Designing a nanobody against the phosphocarrier protein HPr

The target is the phosphocarrier protein HPr from Eubacteriales: MESFTYTIKCEIGIHARPAAMLVKQTQSYTSEVILSAQGKRANAKKLLAVLKLGVSKEVKVTVTLEGPDEAKEAQILEQYFQKNL

The starting nanobody, numbered sequentially rather than by an antibody scheme: EVQLVESGGGLVQPGGSLRLSCAASGRTFDIHAMAWFRQAPGQEREFVAGINLINGRTLYADSVRGRFTNSRDNSKNTLYLQMNSLRAEDTAVYYCAAKEGDSTFVPPTESLYNYWGQGTLVTVSS

The two are predicted to dock like this:
Amino acid sequence: MESFTYTIKCEIGIHARPAAMLVKQTQSYTSEVILSAQGKRANAKKLLAVLKLGVSKEVKVTVTLEGPDEAKEAQILEQYFQKNL
Amino acid sequence: EVQLVESGGGLVQPGGSLRLSCAASGRTFDIHAMAWFRQAPGQEREFVAGINLINGRTLYADSVRGRFTNSRDNSKNTLYLQMNSLRAEDTAVYYCAAKEGDSTFVPPTESLYNYWGQGTLVTVSS
Repeated sequence: MESFTYTIKCEIGIHARPAAMLVKQTQSYTSEVILSAQGKRANAKKLLAVLKLGVSKEVKVTVTLEGPDEAKEAQILEQYFQKNL
Repeated sequence: EVQLVESGGGLVQPGGSLRLSCAASGRTFDIHAMAWFRQAPGQEREFVAGINLINGRTLYADSVRGRFTNSRDNSKNTLYLQMNSLRAEDTAVYYCAAKEGDSTFVPPTESLYNYWGQGTLVTVSS
């Protein structure tokens, strides 16, 4: 299991297009990917789950990866968050 | 602001040993990983070794595994790189880097590191 935290900088948060793009990114991974924020959890490969999480700007999220490629995918996903969210 | 200052570089013969130091100062509370990168003449900067300061996990590049060891002195906010069995291909400027943010891993990706030292030259030559 690998994890990281990130404070969202994107103005609209993880909604609409940012949520869809994040889901597309994580659907390519072999790892299970869980987003946690504000006491809620979501499968990051499921668009409706991510949208229900309701993450806005300035919210700190925890991202957890578990799978055979978790080490590689964790660093790729953290870089993705820094560039896009 | 975090400042990183490397020291301990110099000229050493093949097969020799050297210990690099990286002193961290300033607002270091949010620093959760530190690493060494190196850049040889005409080459891109590459990851050498790193340590997660929270859980103690280490990562080594394949080219240095078994020869180099990361360690730290918590009382001095100092990261060390013990380099043994040095080879000509280890000649490079060695950079210390520090990463903010919680994580369980040590990333070898330089873009994830927030602060960088100015480097210390290591020359391995007979």

Every structure and every effect on binding described here comes from computation, not from measurement.

1. In the K99→R mutant, the bond with the target is predicted to be weaker than in the parent sequence, which at this point is the starting design. K99, in the binder's CDR3 loop, forms a salt bridge with E78 on a target helix. With arginine there, the model cannot place the binder reliably. Since both residues are positive, the site probably cares about shape as well as charge, and the broad guanidinium group may fit less well than lysine's compact tip. We keep K99.

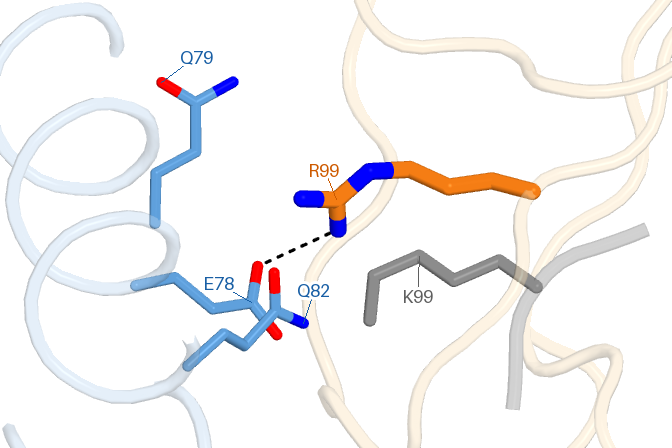
K99→R near target E78, Q79 and Q82, with the old side chain gray, the new one orange and the target's residues blue. Dashes in these pictures mark polar contacts in a single prediction; a bond that most other predictions lack is treated as absent in the text.

2. According to the structural model, S103→D decreases binding to the target. The binder's S103, also in CDR3, rests against F4 on the target's N-terminal strand, and with aspartate no dependable arrangement of the complex emerges. A carboxylate is costly to bury beside an aromatic ring, and the target's acidic E78 is nearby, so either could be the trouble. The serine stays.

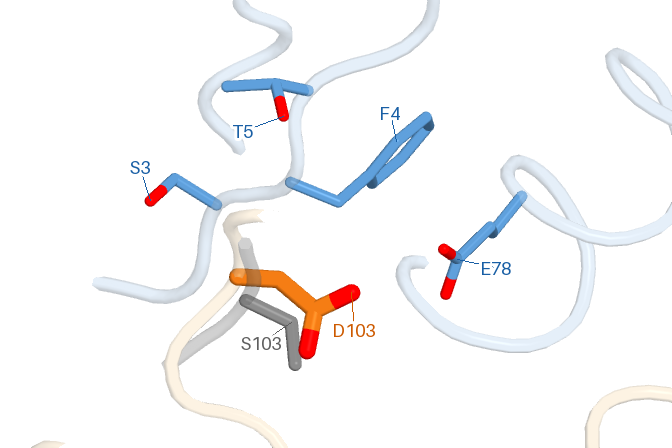
S103→D laid onto the parent's pose, with target S3, F4, T5 and E78.

3. P108→I, compared with the parent sequence, produces tighter predicted binding. The CDR3 proline simply leans on Q75 of the target helix. Isoleucine instead makes a hydrogen bond to Q75 through its backbone, and the binder's V106 gains a backbone bond to the same glutamine. Proline has no amide hydrogen to donate and restricts the chain's geometry, so removing it plausibly lets this stretch offer its backbone to the target. This mutant becomes the parent sequence.

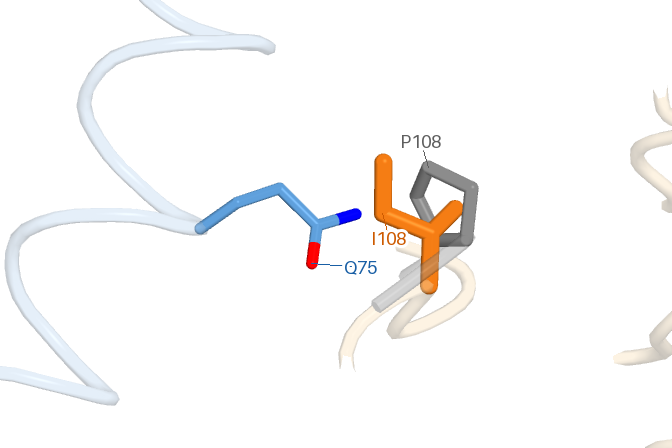
P108→I beside target Q75.

4. Next comes S103→D again, now with I108 in place, and the mutant is predicted to bind far less tightly than the parent sequence. Serine still sits against the target's F4, and aspartate again leaves the binder's position uncertain. The change at 108 evidently does nothing to make this charge acceptable, and we keep S103.

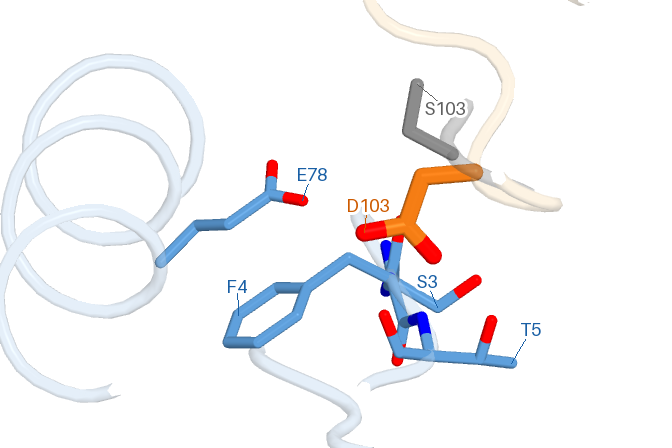
S103→D laid onto the pose of the I108 parent, with target S3, F4, T5 and E78.

5. We make the replacement S111→G, and the predicted outcome for binding is essentially no change. In the current parent, this CDR3 serine uses its backbone to hydrogen-bond with the target's Q82. Glycine only grazes the target's Q79 and Q82. Little seems to depend on that bond, perhaps because water can satisfy the same polar groups about as well. With nothing gained, the parent sequence stands.

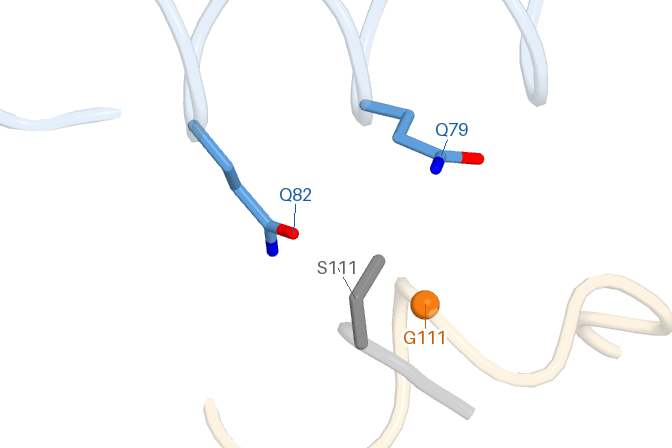
S111→G near target Q79 and Q82.

6. The L112→N mutant engages the target much less strongly in the model than the parent sequence does. L112, late in CDR3, lies against E78 and Q79 of the target helix, and with asparagine the complex has no well-defined geometry. Those target residues have polar tips, but their stems are hydrocarbon. Leucine probably covers the stems in a way that a small polar amide cannot. L112 is retained.

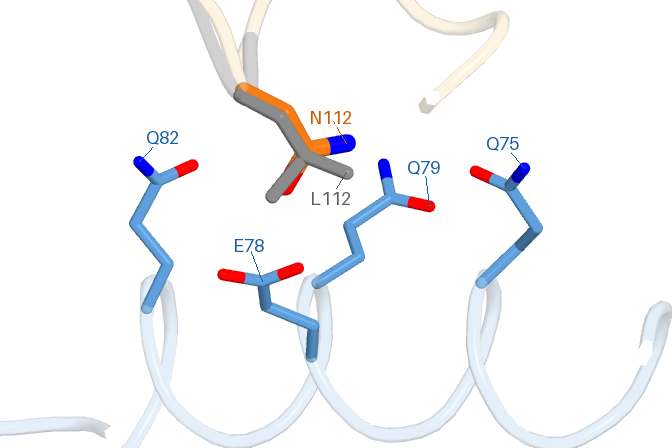
L112→N laid onto the parent's pose, with target Q75, E78, Q79 and Q82.

7. In the V106→S mutant, the computed bond with the target is far weaker than in the parent sequence. The binder's V106 hydrogen-bonds to the target's Q75 through its backbone, which serine could do in principle, yet the model no longer settles on a placement. The contacts alone don't explain this. Valine's branched, nonpolar side chain may help hold CDR3 in shape, and we leave it there.

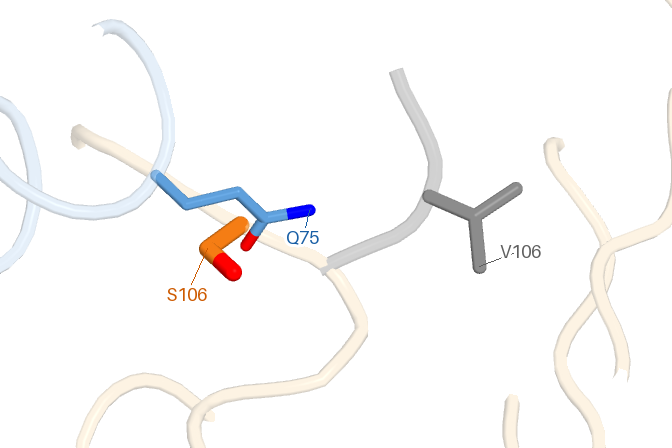
V106→S laid onto the parent's pose, with target Q75.

8. According to the model, F105→Q sharply decreases binding. The ring of the binder's F105 touches E2 and F4 on the target's strand and A74, Q75 and E78 on its helix, so it spans both elements of the site. With glutamine, no trustworthy complex is predicted. A flexible polar chain is probably a poor substitute for a broad, rigid ring in this space. The parent sequence is unchanged.

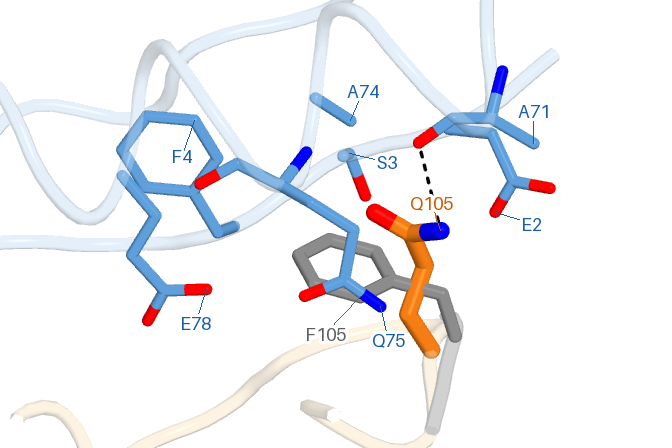
F105→Q among target E2, S3, F4, A71, A74, Q75 and E78.

9. S103→D + F105→M, compared with the parent sequence, produces much looser predicted binding. Both original binder residues touch the target's F4, and F105 also reaches across to the helix. After the double replacement, the binder cannot be located with any assurance. Methionine keeps the nonpolar character while giving up the ring, but we cannot judge it here, because S103→D is already damaging alone. Neither replacement goes forward.

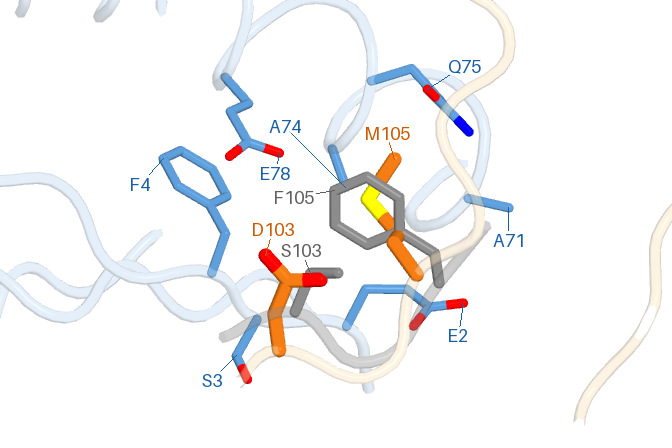
S103→D + F105→M laid onto the parent's pose, with target E2, S3, F4, A71, A74, Q75 and E78.

10. The T104→A mutant is expected to bind far less tightly than the parent sequence. In CDR3, T104 hydrogen-bonds to the target's E2, pairs backbone to backbone with the target's S3, and also bonds to the S3 backbone through its side chain. Alanine has no hydroxyl, and the modelled complex becomes unreliable. Threonine probably fastens the loop to the target strand, helped by a branched shape that favors an extended chain. We keep it.

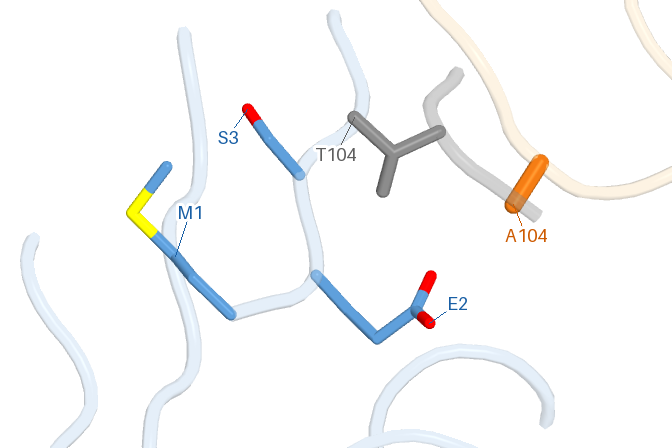
T104→A beside target M1, E2 and S3.

11. We make the replacement F105→Y, and the predicted outcome is an improvement over the parent sequence. Tyrosine stays in contact with the target's E2, A74 and Q75, and where phenylalanine merely touched E78, there is now a hydrogen bond. The contact with the target's F4 drops away, as does the bond from the binder's V106 to Q75. Keeping the ring while adding a polar partner for the glutamate appears to outweigh those losses. The parent sequence now carries Y105 and I108.

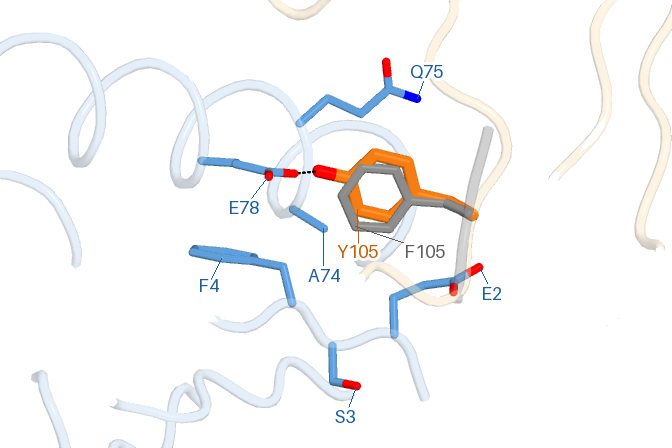
F105→Y among target E2, S3, F4, A74, Q75 and E78.

12. The Y105→D mutant engages the target far less strongly in the prediction than the parent sequence does. The tyrosine's contacts with target E2, A74 and Q75 and its bond to E78 give way to a complex the model cannot pin down. Aspartate removes the ring, as glutamine did, and also brings a negative charge near two target glutamates. Aromatic bulk looks like the underlying requirement, and Y105 stays.

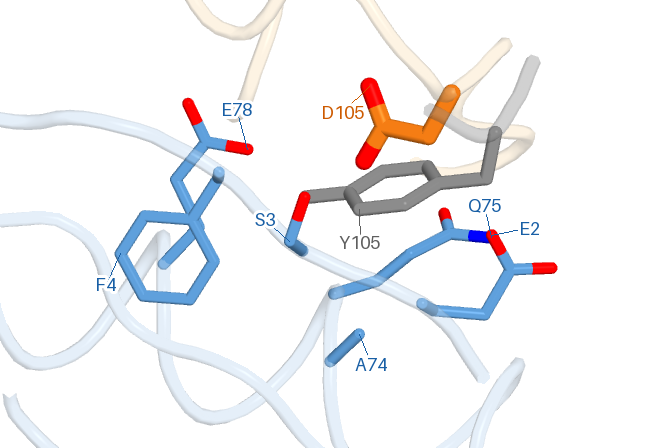
Y105→D laid onto the parent's pose, with target E2, S3, F4, A74, Q75 and E78.

13. In the L112→M mutant, the modelled bond with the target is weaker than in the parent sequence. Methionine touches the same target residues as leucine does here, Q75, E78 and Q79, but things shift elsewhere. The binder's D102 trades its backbone pairing with target T5 for other hydrogen bonds to that residue. Its S103 leaves F4 and bonds to E78, and its Y105 loses touch with E2. Taken with the asparagine result, this suggests that leucine's shape matters along with its nonpolar character. We retain L112.

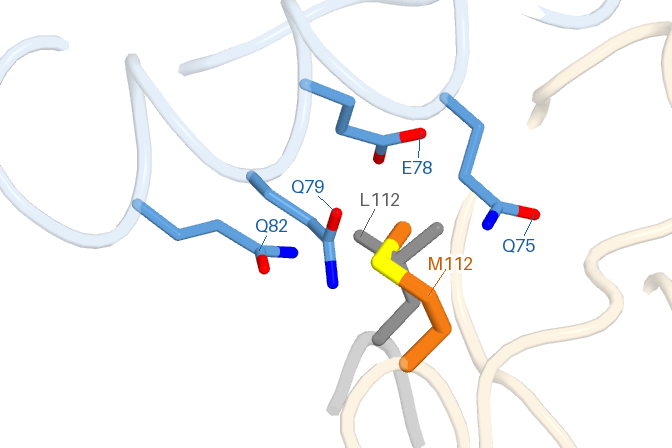
L112→M against target Q75, E78, Q79 and Q82.

14. According to the structural model, K99→H + I108→Y greatly decreases binding. In the parent sequence, K99 makes the salt bridge with target E78 and I108 makes a backbone bond to target Q75, whereas the mutant has no reliable placement. Histidine is shorter than lysine and mostly uncharged at neutral pH, and tyrosine is bulkier than isoleucine. Either could be responsible, and this pair cannot tell us which. Both are set aside.

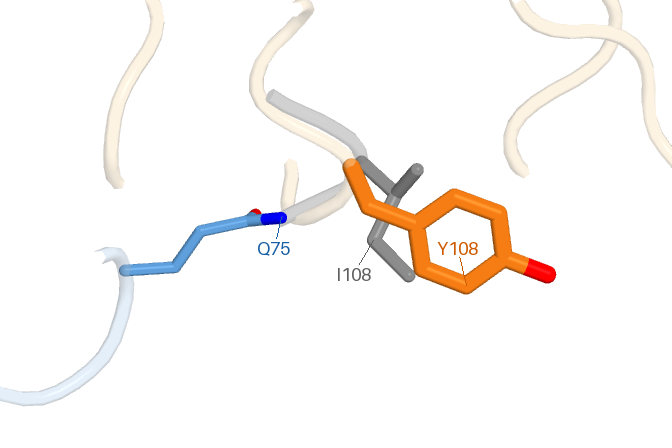
I108→Y laid onto the parent's pose, with target Q75.

15. I108→Q, compared with the parent sequence, produces roughly equivalent predicted binding. Glutamine keeps the backbone hydrogen bond to the target's Q75, although the binder's Y105 slips away from target E2. That a polar and a nonpolar residue do equally well supports the idea that the earlier gain at 108 comes from removing proline and freeing the backbone. We continue with I108.

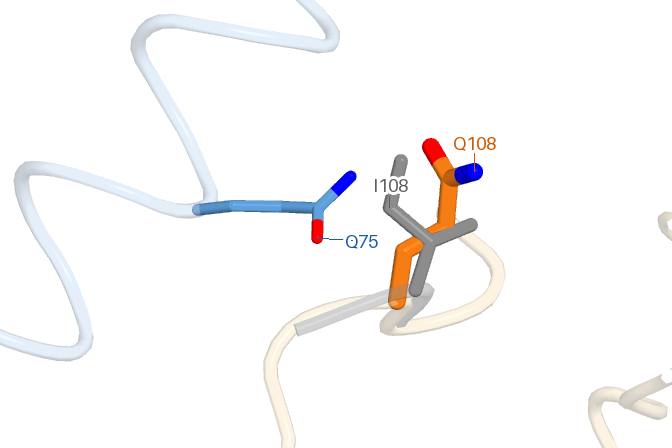
I108→Q beside target Q75.

16. The S103→K mutant is predicted to bind much less tightly than the parent sequence. Lysine keeps serine's contact with the target's F4 and adds a salt bridge to E78. Elsewhere in the binder, K99 gains a hydrogen bond to target Q82, Y105 touches F4, and V106 regains its backbone bond to Q75. These contacts don't account for the decline, which warns us against equating more contacts with a better design. Since both charges fare poorly at 103, the position probably suits a small, neutral residue. Serine remains.

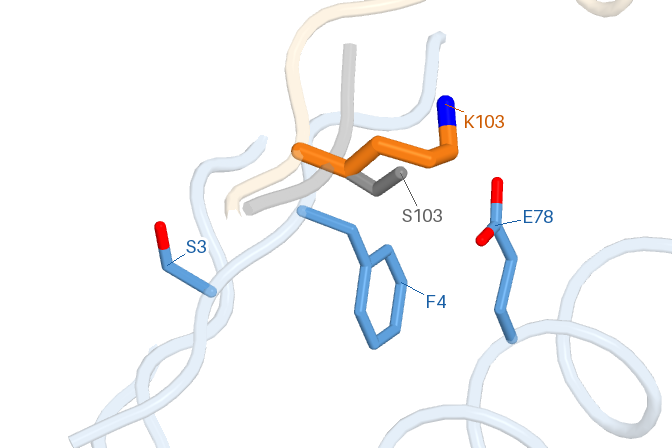
S103→K near target S3, F4 and E78.

17. We make the replacements D102→Y + P107→D, both in CDR3, and the predicted outcome is about the same as for the parent sequence. Tyrosine preserves aspartate's backbone pairing and contact with target T5, and adds another hydrogen bond to it. P107 only brushes target Q75, while the new aspartate sits close to the like charge of target E78. The binder's Y105 gains contact with F4 and a bond to the A74 backbone, and V106 bonds to Q75, but S111 loses a bond to Q79 and L112 loses touch with Q75. Gains and costs may cancel, though we cannot separate the two replacements. Neither is adopted.

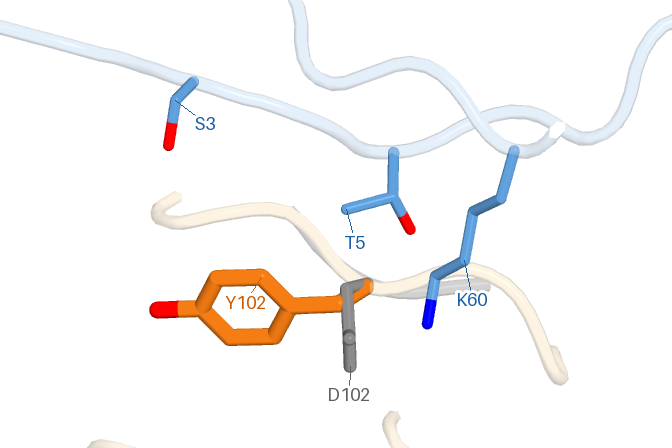
D102→Y with target S3, T5 and K60.

18. The G101→N + D102→Q mutant engages the target more strongly in the model than the parent sequence does. G101 in CDR3 has no consistent target contact, while asparagine lightly touches T5, Y6, E78 and Q82. Glutamine at 102 keeps the backbone pairing with target T5 but loses aspartate's other contact with it, and the binder's Y105 gains a hydrogen bond to the backbone of target A74. Replacing glycine may steady the loop, and removing a negative charge may suit this acidic site, but the credit belongs to the pair. This becomes the parent sequence.

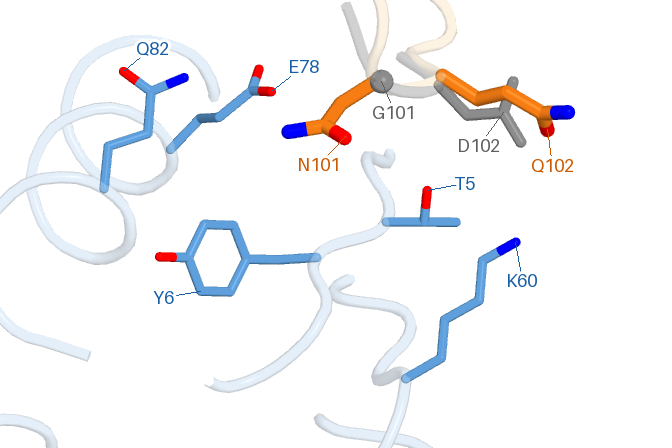
G101→N + D102→Q near target T5, Y6, K60, E78 and Q82.

19. In the P107→L mutant, the predicted bond with the target is far weaker than in the parent sequence. The binder's P107 makes only glancing contact with target Q75, yet with leucine the model finds no convincing arrangement. So slight a contact doesn't explain the loss. Aspartate was tolerated here alongside D102→Y, so proline may not be essential, and leucine's nonpolar bulk may instead disturb the loop. We keep P107.

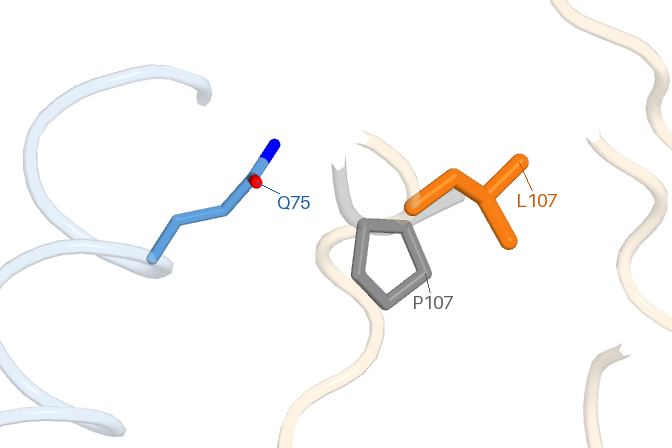
P107→L laid onto the parent's pose, with target Q75.

The best design overall is the one from mutant 18, which differs from the start by G101→N + D102→Q + F105→Y + P108→I. It is predicted to bind far better than the starting nanobody, although its modelled interface is only moderately certain.

Its sequence is: EVQLVESGGGLVQPGGSLRLSCAASGRTFDIHAMAWFRQAPGQEREFVAGINLINGRTLYADSVRGRFTNSRDNSKNTLYLQMNSLRAEDTAVYYCAAKENQSTYVPITESLYNYWGQGTLVTVSS

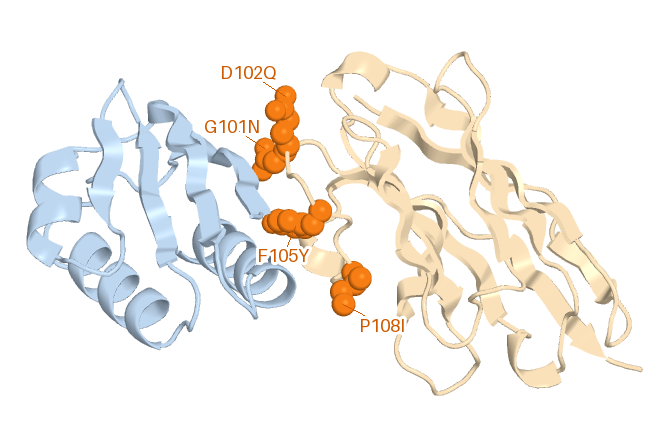
The whole final complex, with the target pale blue, the binder pale orange and the side chains that differ from the start shown as orange spheres.

So what does HPr want from a binder? The predictions favor a CDR3 that runs along the target's N-terminal strand and reaches onto the neighboring helix. On the strand side, that means backbone pairing from binder position 102 to target T5, a small neutral residue at 103 against F4, and threonine at 104 bonding to E2 and S3. Position 102 keeps its pairing with quite different side chains, and the favored combination is N101 with Q102. Between strand and helix, position 105 calls for an aromatic ring, preferably tyrosine, which can also hydrogen-bond to E78.

On the helix side, the predictions favor lysine at 99 for the salt bridge to E78, leucine at 112 against Q75, E78 and Q79, and a residue at 108 whose backbone can bond to Q75, with isoleucine and glutamine serving about equally. Position 111 tolerates glycine in place of serine. R57 in CDR2 makes a salt bridge with target E2 and T109 rests on target Q79, but neither is tested by replacement.

The predictions argue against either charge at 103, against losing the threonine at 104 or the ring at 105, and against even the conservative swaps to arginine at 99 and methionine at 112. They also disfavor serine at 106 and leucine at 107, which suggests that residues with little side-chain contact of their own can still matter to how the loop meets the target.